# A minibinder for a putative pterin-4-alpha-carbinolamine dehydratase

The target is a putative bacterial pterin-4-alpha-carbinolamine dehydratase.

Target sequence: MATLSEQRCKPCREGGASLKGEALKAYAEQLNPDWDVVDEHHLRREFRFDDFRQALAFVNRVGELAEQENHHPDIYLGYGRVRIDLWTHKIGGLHENDFVLAAKIDRL

Starting binder: SIYKLYEEHREIMVAIVMEQRELAGDDEEAKEKIRKLVAKLKEVRRAAESDDPGAPEEMIKLMIESTPLMIEATKYLAELAAAQ

Co-folded model of the target and the binder:
């Protein structure tokens, strides 16, 4: 089985059930522990950089990845920092794709 | 800087945690020891990101406290592997 970062995001049906409970924990434990699971609803991680230019460059790399995977996080850019919030809007919560994309973001 | 020290520590400890999780498989005691380590690492992160004047000293204290947790998990995993 491919690791999370080696997988591809797949189309998601609107209105499906989100990951919760033990299934959610199993996915979370495959992911870099710097990612937080917030309210069983979204993944969150903050990345720090020496300056704004480096943070902006990272944002652009995340944006390109999001387009390639057709799965888009919310991105918050500040001086020397980037916060990523990630969930699947079609189901209003966490999907396998969110963990796949989070793992790919970690490799950027 | 002190934040650079945190980032280097974090890189090492995250790599260790990911290796430990691979080795733990389905062993619940191993998973629990790893969870304790992860919880401590999140305390380190909170201190590293704090503006409190005492935060750098607190961060270093918490980094030191994470070492025995890492060792305990690693020793358990070595014993688990040897028993197979």
């Amino acid at each position: 089985m491919a690791t999370l970062s080696e997988q591809r995001c797949k189309p998601c049906r609107e209105g499906g059930a989100s990951l919760k409970g033990e299934a959610l924990k199993a996915y979370a434990e495959q992911l870099n522990p710097d990612w937080d699971v917030v309210d069983e609803h979204h993944l969150r991680r903050e990345f720090r950089f020496d300056d704004f230019r480096q943070a902006l460059a990272f944002v652009n790399r995340v944006g390109e990845l999001a387009e390639q995977e057709n799965h888009h996080p919310d991105i918050y850019l500040g001086y020397g920092r980037v916060r990523i919030d990630l969930w699947t809007h079609k189901i209003g919560g966490l999907h396998e794709n969110d963990f796949v994309l989070a793992a790919k973001i970690d490799r950027l | 800087s002190i934040y650079k020290l945190y980032e280097e520590h974090r890189e090492i400890m995250v790599a260790i945690v990911m290796e430990q999780r691979e080795l733990a498989g389905d062993d619940e005691e191993a998973k629990e020891k790893i969870r304790k380590l992860v919880a401590k690492l999140k305390e380190v992160r909170r201190a590293a990101e704090s503006d409190d004047p005492g935060a750098p000293e607190e961060m270093i204290k918490l980094m030191i406290e994470s070492t025995p947790l890492m060792i305990e998990a690693t020793k358990y995993l070595a014993e688990l592997a040897a028993a197979q």

Every structure here, and every gain, loss or tie, is a computed estimate rather than a measurement.

## The target's loop and its acidic neighbors

Trial 1 makes the replacements R10Y, R35K and E49D. The binder's Arg10 forms a salt bridge with target Asp34, near target Arg45. Its Arg35 pairs with target Glu29, and its Glu49 lies near target Glu46. The variant comes out far behind the starting design in the prediction. It has no reliable placement, perhaps because two salt bridges are disturbed at once.

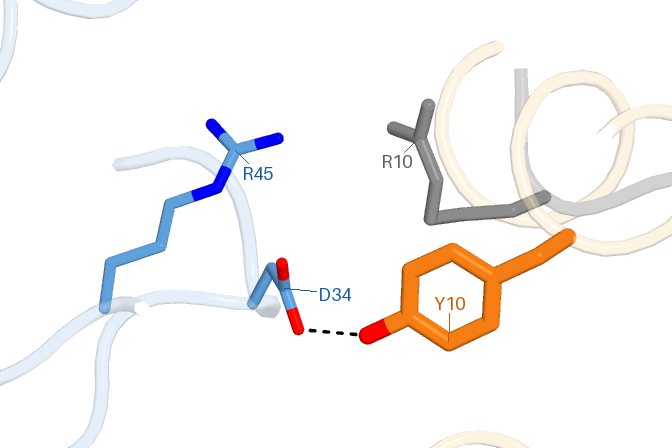
R10Y beside target Asp34 and Arg45, with the old side chain gray, the new one orange and target residues blue. Each close-up shows one of several predicted models, with close polar atoms joined by dashes; the text goes by what most predictions agree on, which may be fewer bonds.

Trial 2 combines E7I, V14S and E49L. Binder Glu7 grazes target Arg48, Val14 rests on the target's Pro33, and Glu49 faces a like charge. Together they are predicted to destabilize the complex greatly. No dependable arrangement emerges, and serine may be a poor partner for the nonpolar proline ring.

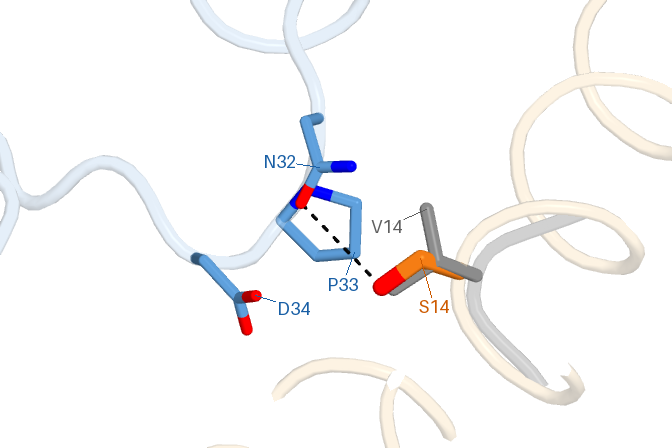
V14S with target Asn32, Pro33 and Asp34.

Trial 3 introduces R21L and R45K. Binder Arg21, on the first helix, hydrogen-bonds to the backbone of target Glu29 and Leu31. Binder Arg45, on the second, bonds to the target's Asp34 backbone and pairs with its Asp36. The variant comes out ahead in the prediction and becomes the best design so far. Leu21 only brushes the target, but Lys45 keeps the salt bridge, and binder Lys42 gains hydrogen bonds to the backbone of target Pro33 and Trp35. Binder Met18 gains contact with target Asn32, while Tyr3 leaves target Arg48. A closer fit against the loop may outweigh the lost bonds.

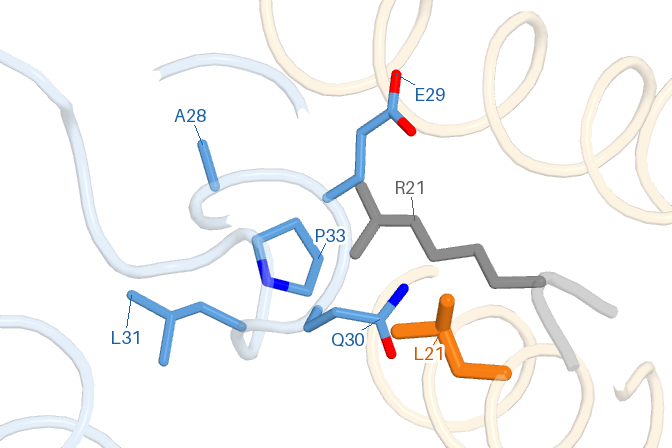
R21L with target residues Ala28 through Leu31 and Pro33.

Trial 4 adds R10F and V14A to that design, replacing the binder's partners for target Asp34 and Pro33. The prediction is about level, so neither is kept. The binder sits differently, with neither new residue in steady contact, so the tie says little about their fit at the original site.

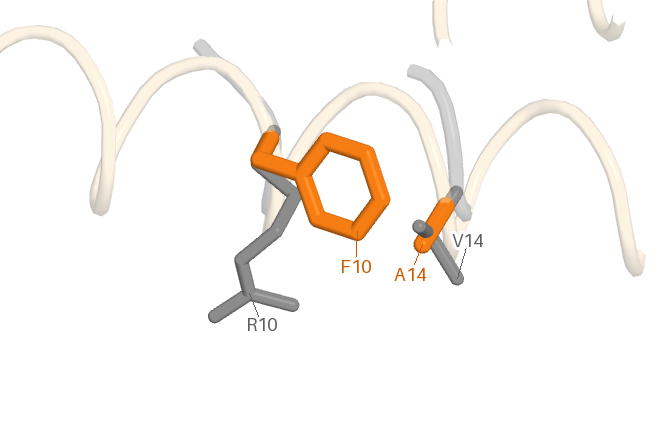
V14A and R10F on superimposed binders, with no target residue near enough to draw.

## The binder's second helix and nearby positions

Trial 5 pairs R35M with K45R, at the binder's salt bridges to target Glu29 and Asp36. A large destabilization of the complex is predicted. Met35 still lies against Glu29 but cannot pair with its charge, though binder Lys31 now does. Arg45 regains its backbone bond to target Asp34, while binder Lys42 loses both of its own. Those bonds thus appear to favor lysine at 45, although no trial isolates that replacement.

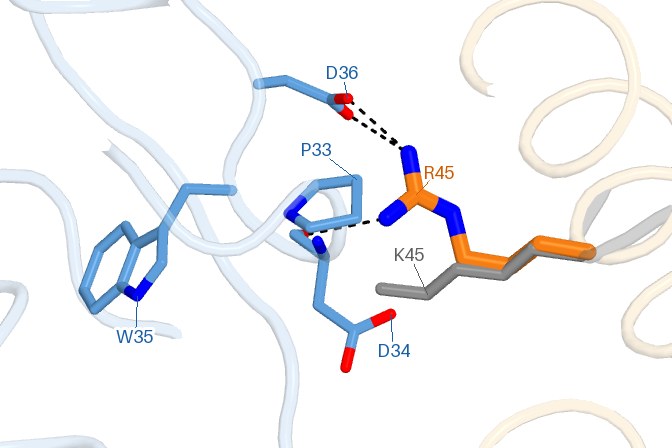
K45R on superimposed binders, with target Pro33, Asp34, Trp35 and Asp36.

Trial 6 makes R35I and K42R. Binder Arg35 pairs with target Glu29, while Lys42 binds the target's loop backbone and Asp36. This variant falls far behind the best design so far in the prediction. Ile35 still touches Glu29, and Arg42 keeps the bond to target Trp35, but both salt bridges and the bond to Pro33 vanish. Arginine's broad tip may not fit where lysine's compact amine does.

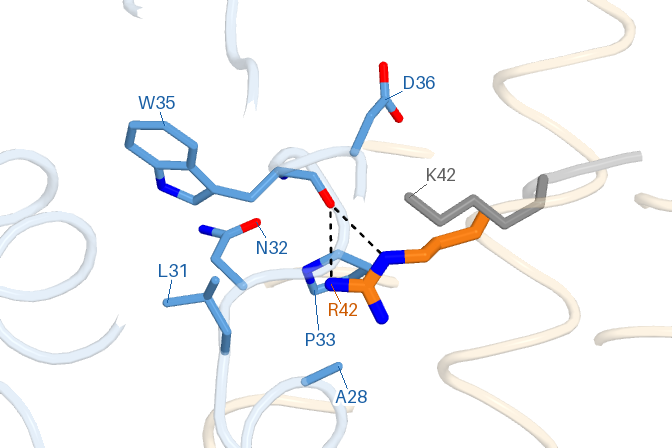
K42R among target Asn32, Pro33, Trp35 and Asp36.

Trial 7 brings R10H, V14R and L21W to the first helix. The old residues respectively pair with target Asp34, cover Pro33 and skim Glu29 through Leu31. The set is predicted to destabilize the complex severely. The binder finds no convincing position, possibly because the larger side chains crowd the loop.

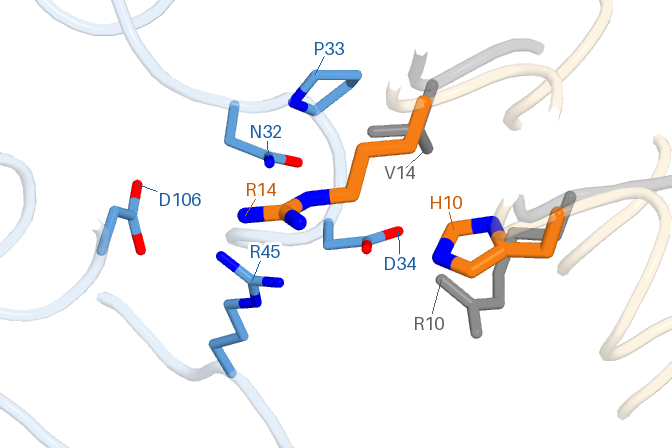
V14R and R10H overlaid on the earlier complex, near target Pro33, Asp34 and Arg45.

Trial 8 combines L21K, L41F and K45E. Both binder leucines touch the target only lightly, Leu41 at Pro33, while Lys45 pairs with target Asp36. The result comes out behind in the prediction. The binder shifts, leaving all three positions without steady contacts. Repulsion between binder Glu45 and the target's aspartates is a plausible cause.

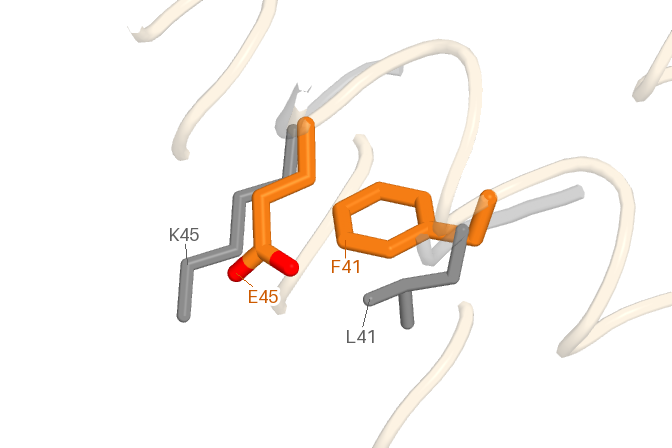
K45E and L41F on superimposed binders, with no target residue in range.

Trial 9 makes R10Q and K42R, altering the binder's links to target Asp34 and to Pro33, Trp35 and Asp36. The prediction puts it far behind. No trustworthy placement results. Glutamine gives up a charge pair, and arginine may again fit poorly at 42.

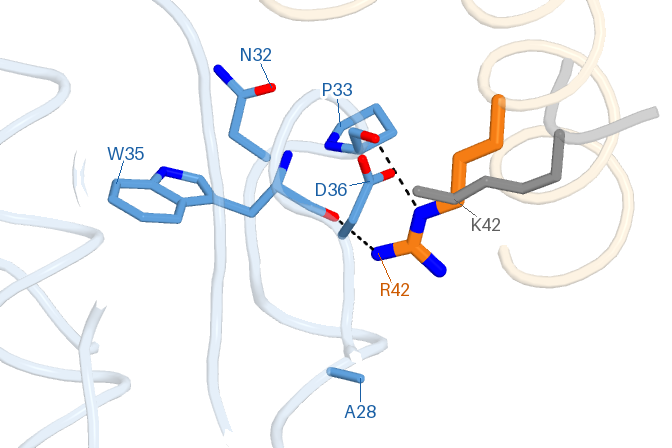
K42R with target Ala28, Asn32, Pro33, Trp35 and Asp36.

Trial 10 introduces R35Y and L41F, where the binder pairs with target Glu29 and grazes Pro33. These are predicted to destabilize the complex substantially. The binder's position becomes uncertain, perhaps because tyrosine cannot supply the lost charge or two rings are too bulky here.

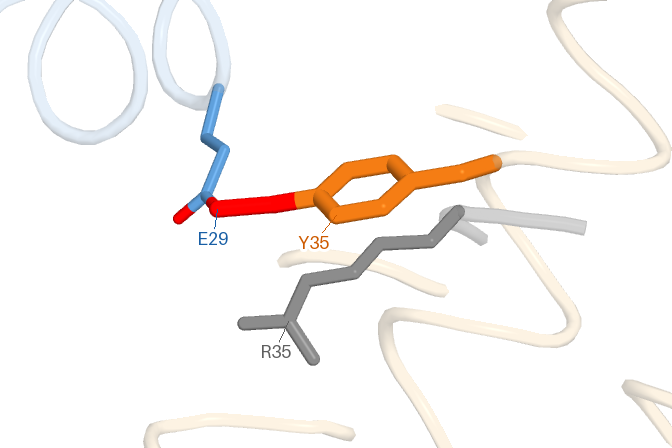
R35Y beside target Glu29.

## The surface around target Pro33

Trial 11 makes R10L, V14L and V38Q. Binder Arg10 pairs with target Asp34, and the two valines contact Pro33 from separate helices. The variant comes out behind the best design so far in the prediction. It sits elsewhere, with none of the new residues steadily engaged. A larger leucine and a polar glutamine may spoil the proline's nonpolar cradle.

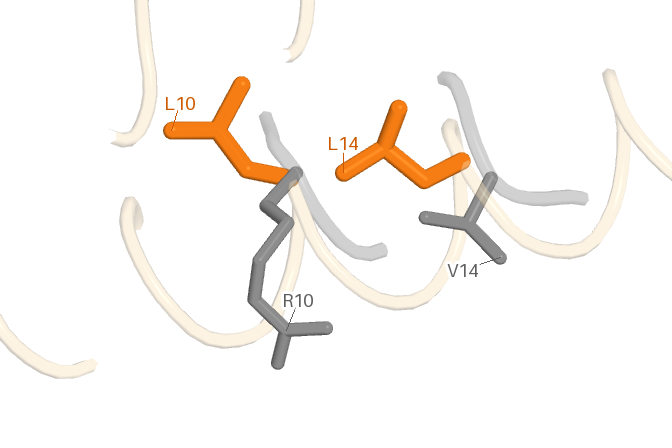
V14L and R10L on superimposed binders, with no target residue close by.

Trial 12 pairs M18F with L41I. Binder Met18 lies against target Asn32, and Leu41 is just within reach of Pro33. The complex is predicted to be much less stable. No reliable arrangement appears; a rigid ring may follow the loop less well than flexible methionine.

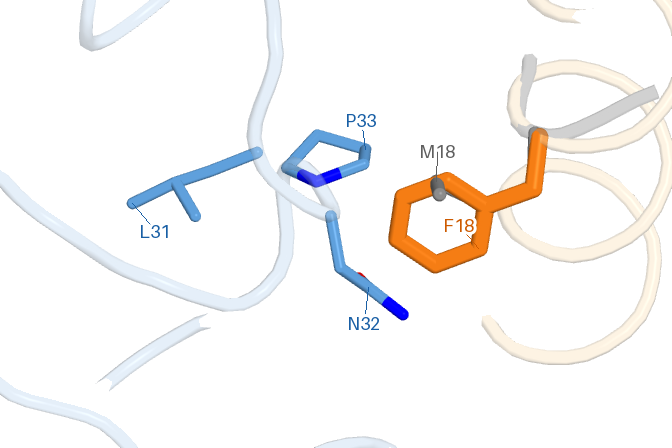
M18F overlaid on the earlier complex, with target Leu31, Asn32 and Pro33.

Trial 13 combines R10E, V14Y and V17T, replacing the binder's partner for target Asp34 and two valines on Pro33. It comes out roughly even in the prediction and is not kept. The binder takes another position, where none of the three makes lasting contact. These contacts do not explain the tie.

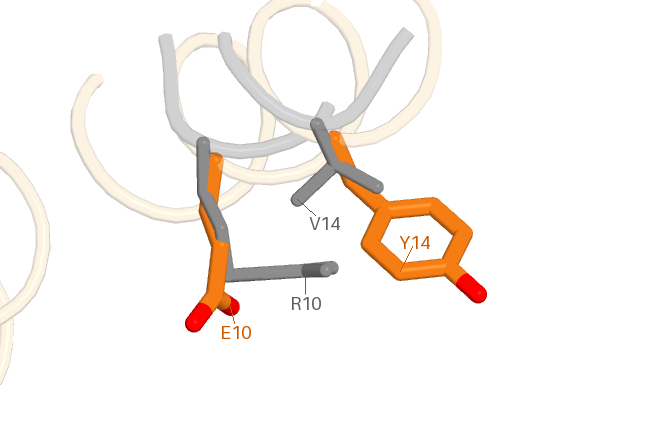
V14Y and R10E on superimposed binders, with no target residue near enough to show.

Trial 14 makes R10D and V14K, again at the binder's contacts with target Asp34 and Pro33. The prediction leaves this pair far behind. It yields no credible placement, plausibly because it sets acid against acid and a charge against proline.

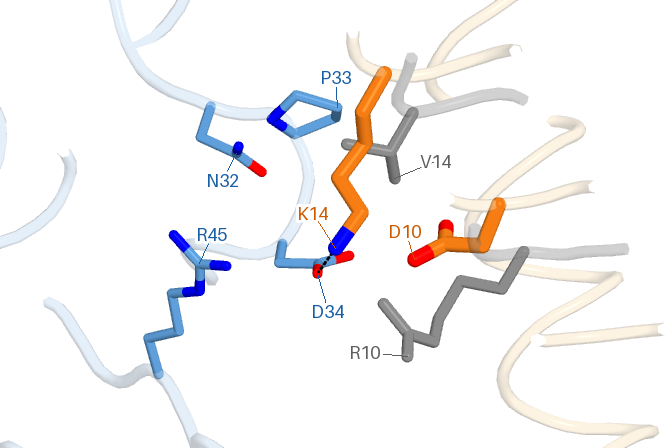
V14K and R10D near target Asn32, Pro33, Asp34 and Arg45.

Trial 15 introduces Y3E and V14G. Binder Tyr3 has no steady target contact, while Val14 rests on target Pro33. The pair is predicted to stabilize the complex and is carried forward. Glu3 makes no lasting contact, and Gly14 only skims target Asn32 and Pro33. However, binder Leu21 now meets target Gln30, and Lys45 adds a salt bridge to target Asp34. Less bulk at 14 may let the helices settle closer.

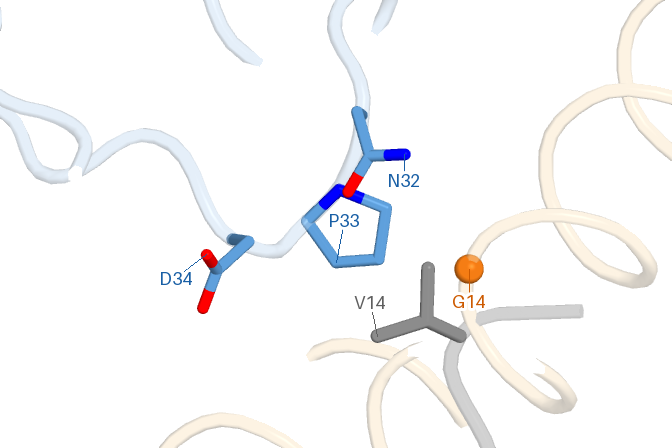
V14G with target Asn32, Pro33 and Asp34.

## Both ends of the target's loop

Trial 16 makes R10F, G14A and L21R. Binder Arg10 pairs with target Asp34 but lies near target Arg45, Gly14 skims the loop, and Leu21 touches target Gln30. The variant comes out ahead in the prediction and is now the best design so far. Phe10 covers target Pro33 and Asp34, binder Ala14 and Met18 contact Pro33, and Arg21 restores the backbone bonds to target Glu29 and Leu31. Phe10 and Ala14 only tied in trial 4, so their value seems to depend on context, perhaps on Arg21 anchoring the helix.

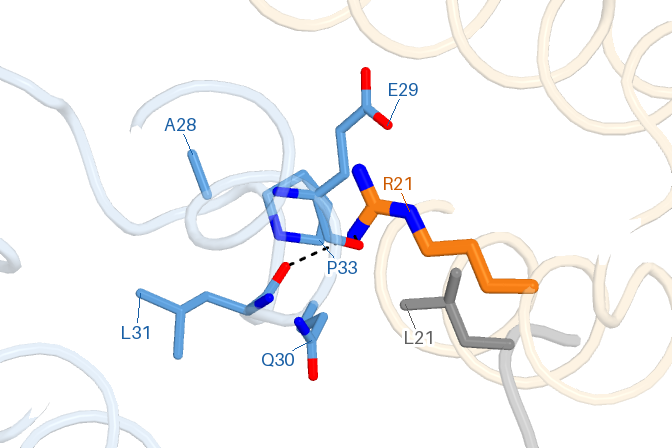
L21R with target residues Ala28 through Leu31 and Pro33.

Trial 17 pairs A14F with R35K, at the binder's contacts with target Pro33 and Glu29. They are predicted to destabilize the complex sharply. The binder moves, and neither residue stays engaged. Phenylalanine may be too large, or lysine too short.

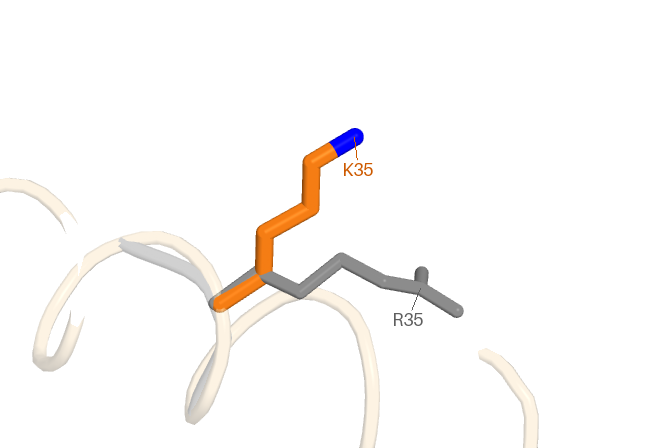
R35K on superimposed binders, with no target residue in range.

Trial 18 combines F10R, M18R and T67I. Binder Phe10 and Met18 together cover target Leu31 through Asp34, while Thr67, on the third helix, has no steady contact. This design lands far behind in the prediction, without a dependable placement. Earlier designs accommodate Arg10, so suspicion falls more on a charge at 18, though T67I may contribute.

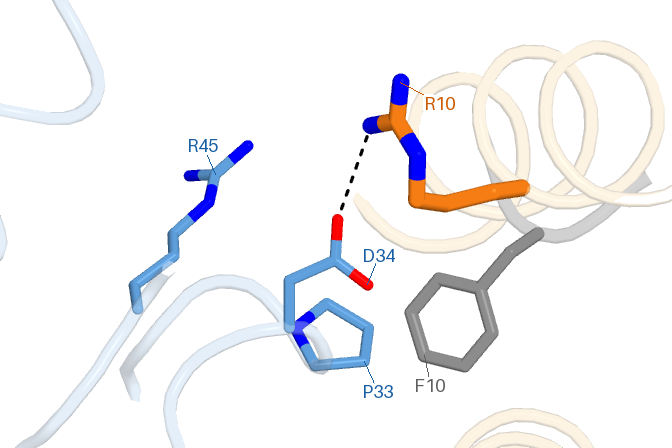
F10R near target Pro33, Asp34 and Arg45.

Trial 19 makes R21Y and K42H. Both old binder residues hydrogen-bond to the target's backbone, and Lys42 also pairs with target Asp36. A large loss of stability is predicted for the complex. The binder relocates and both positions lose contact, probably because neither ring reproduces a long, positively charged hydrogen-bond donor.

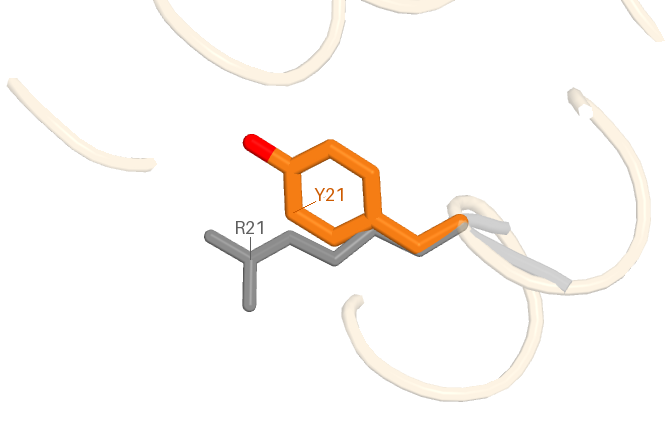
R21Y on superimposed binders, with no target residue close enough to draw.

## What the target asks of a binder

The best design overall comes from trial 16 and differs from the start by Y3E, R10F, V14A and R45K. It comes out far ahead of the start in the prediction, with a confidently modelled interface.

Final binder: SIEKLYEEHFEIMAAIVMEQRELAGDDEEAKEKIRKLVAKLKEVKRAAESDDPGAPEEMIKLMIESTPLMIEATKYLAELAAAQ

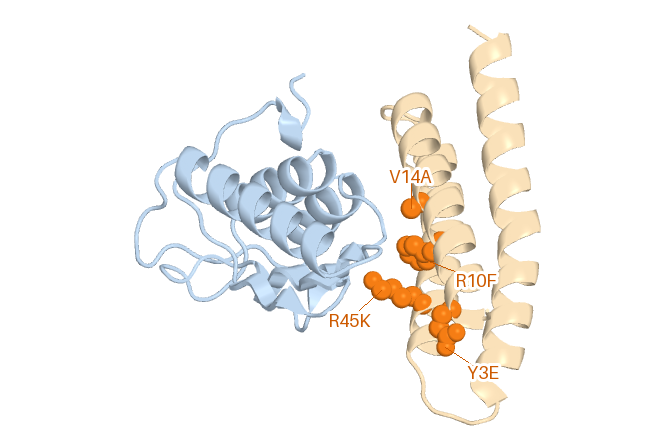
The final complex, with the target pale blue, the binder pale orange and side chains that differ from the start as orange spheres.

The predictions favor a nonpolar cradle for target Pro33, formed by binder Phe10, Ala14, Val17, Met18 and Val38, with a small residue at 14. Around it they favor positive side chains. Binder Arg21 and Lys42 bond to the target's backbone, Arg35 pairs with target Glu29, Lys42 with Asp36, and Lys45 with both Asp34 and Asp36. At the edge, binder Glu7 pairs with target Arg48, while Glu49 remains near the like charge of target Asp36.

Positions 10 and 21 admit alternatives, but every variant replacing binder Arg35 or Lys42 falls far behind in the prediction, even when the charge is kept. The predictions also discourage an acid at 45, a charge or bulky ring at 14 or 18, and phenylalanine at 41. Because every trial combines replacements, these preferences are inferences from combinations.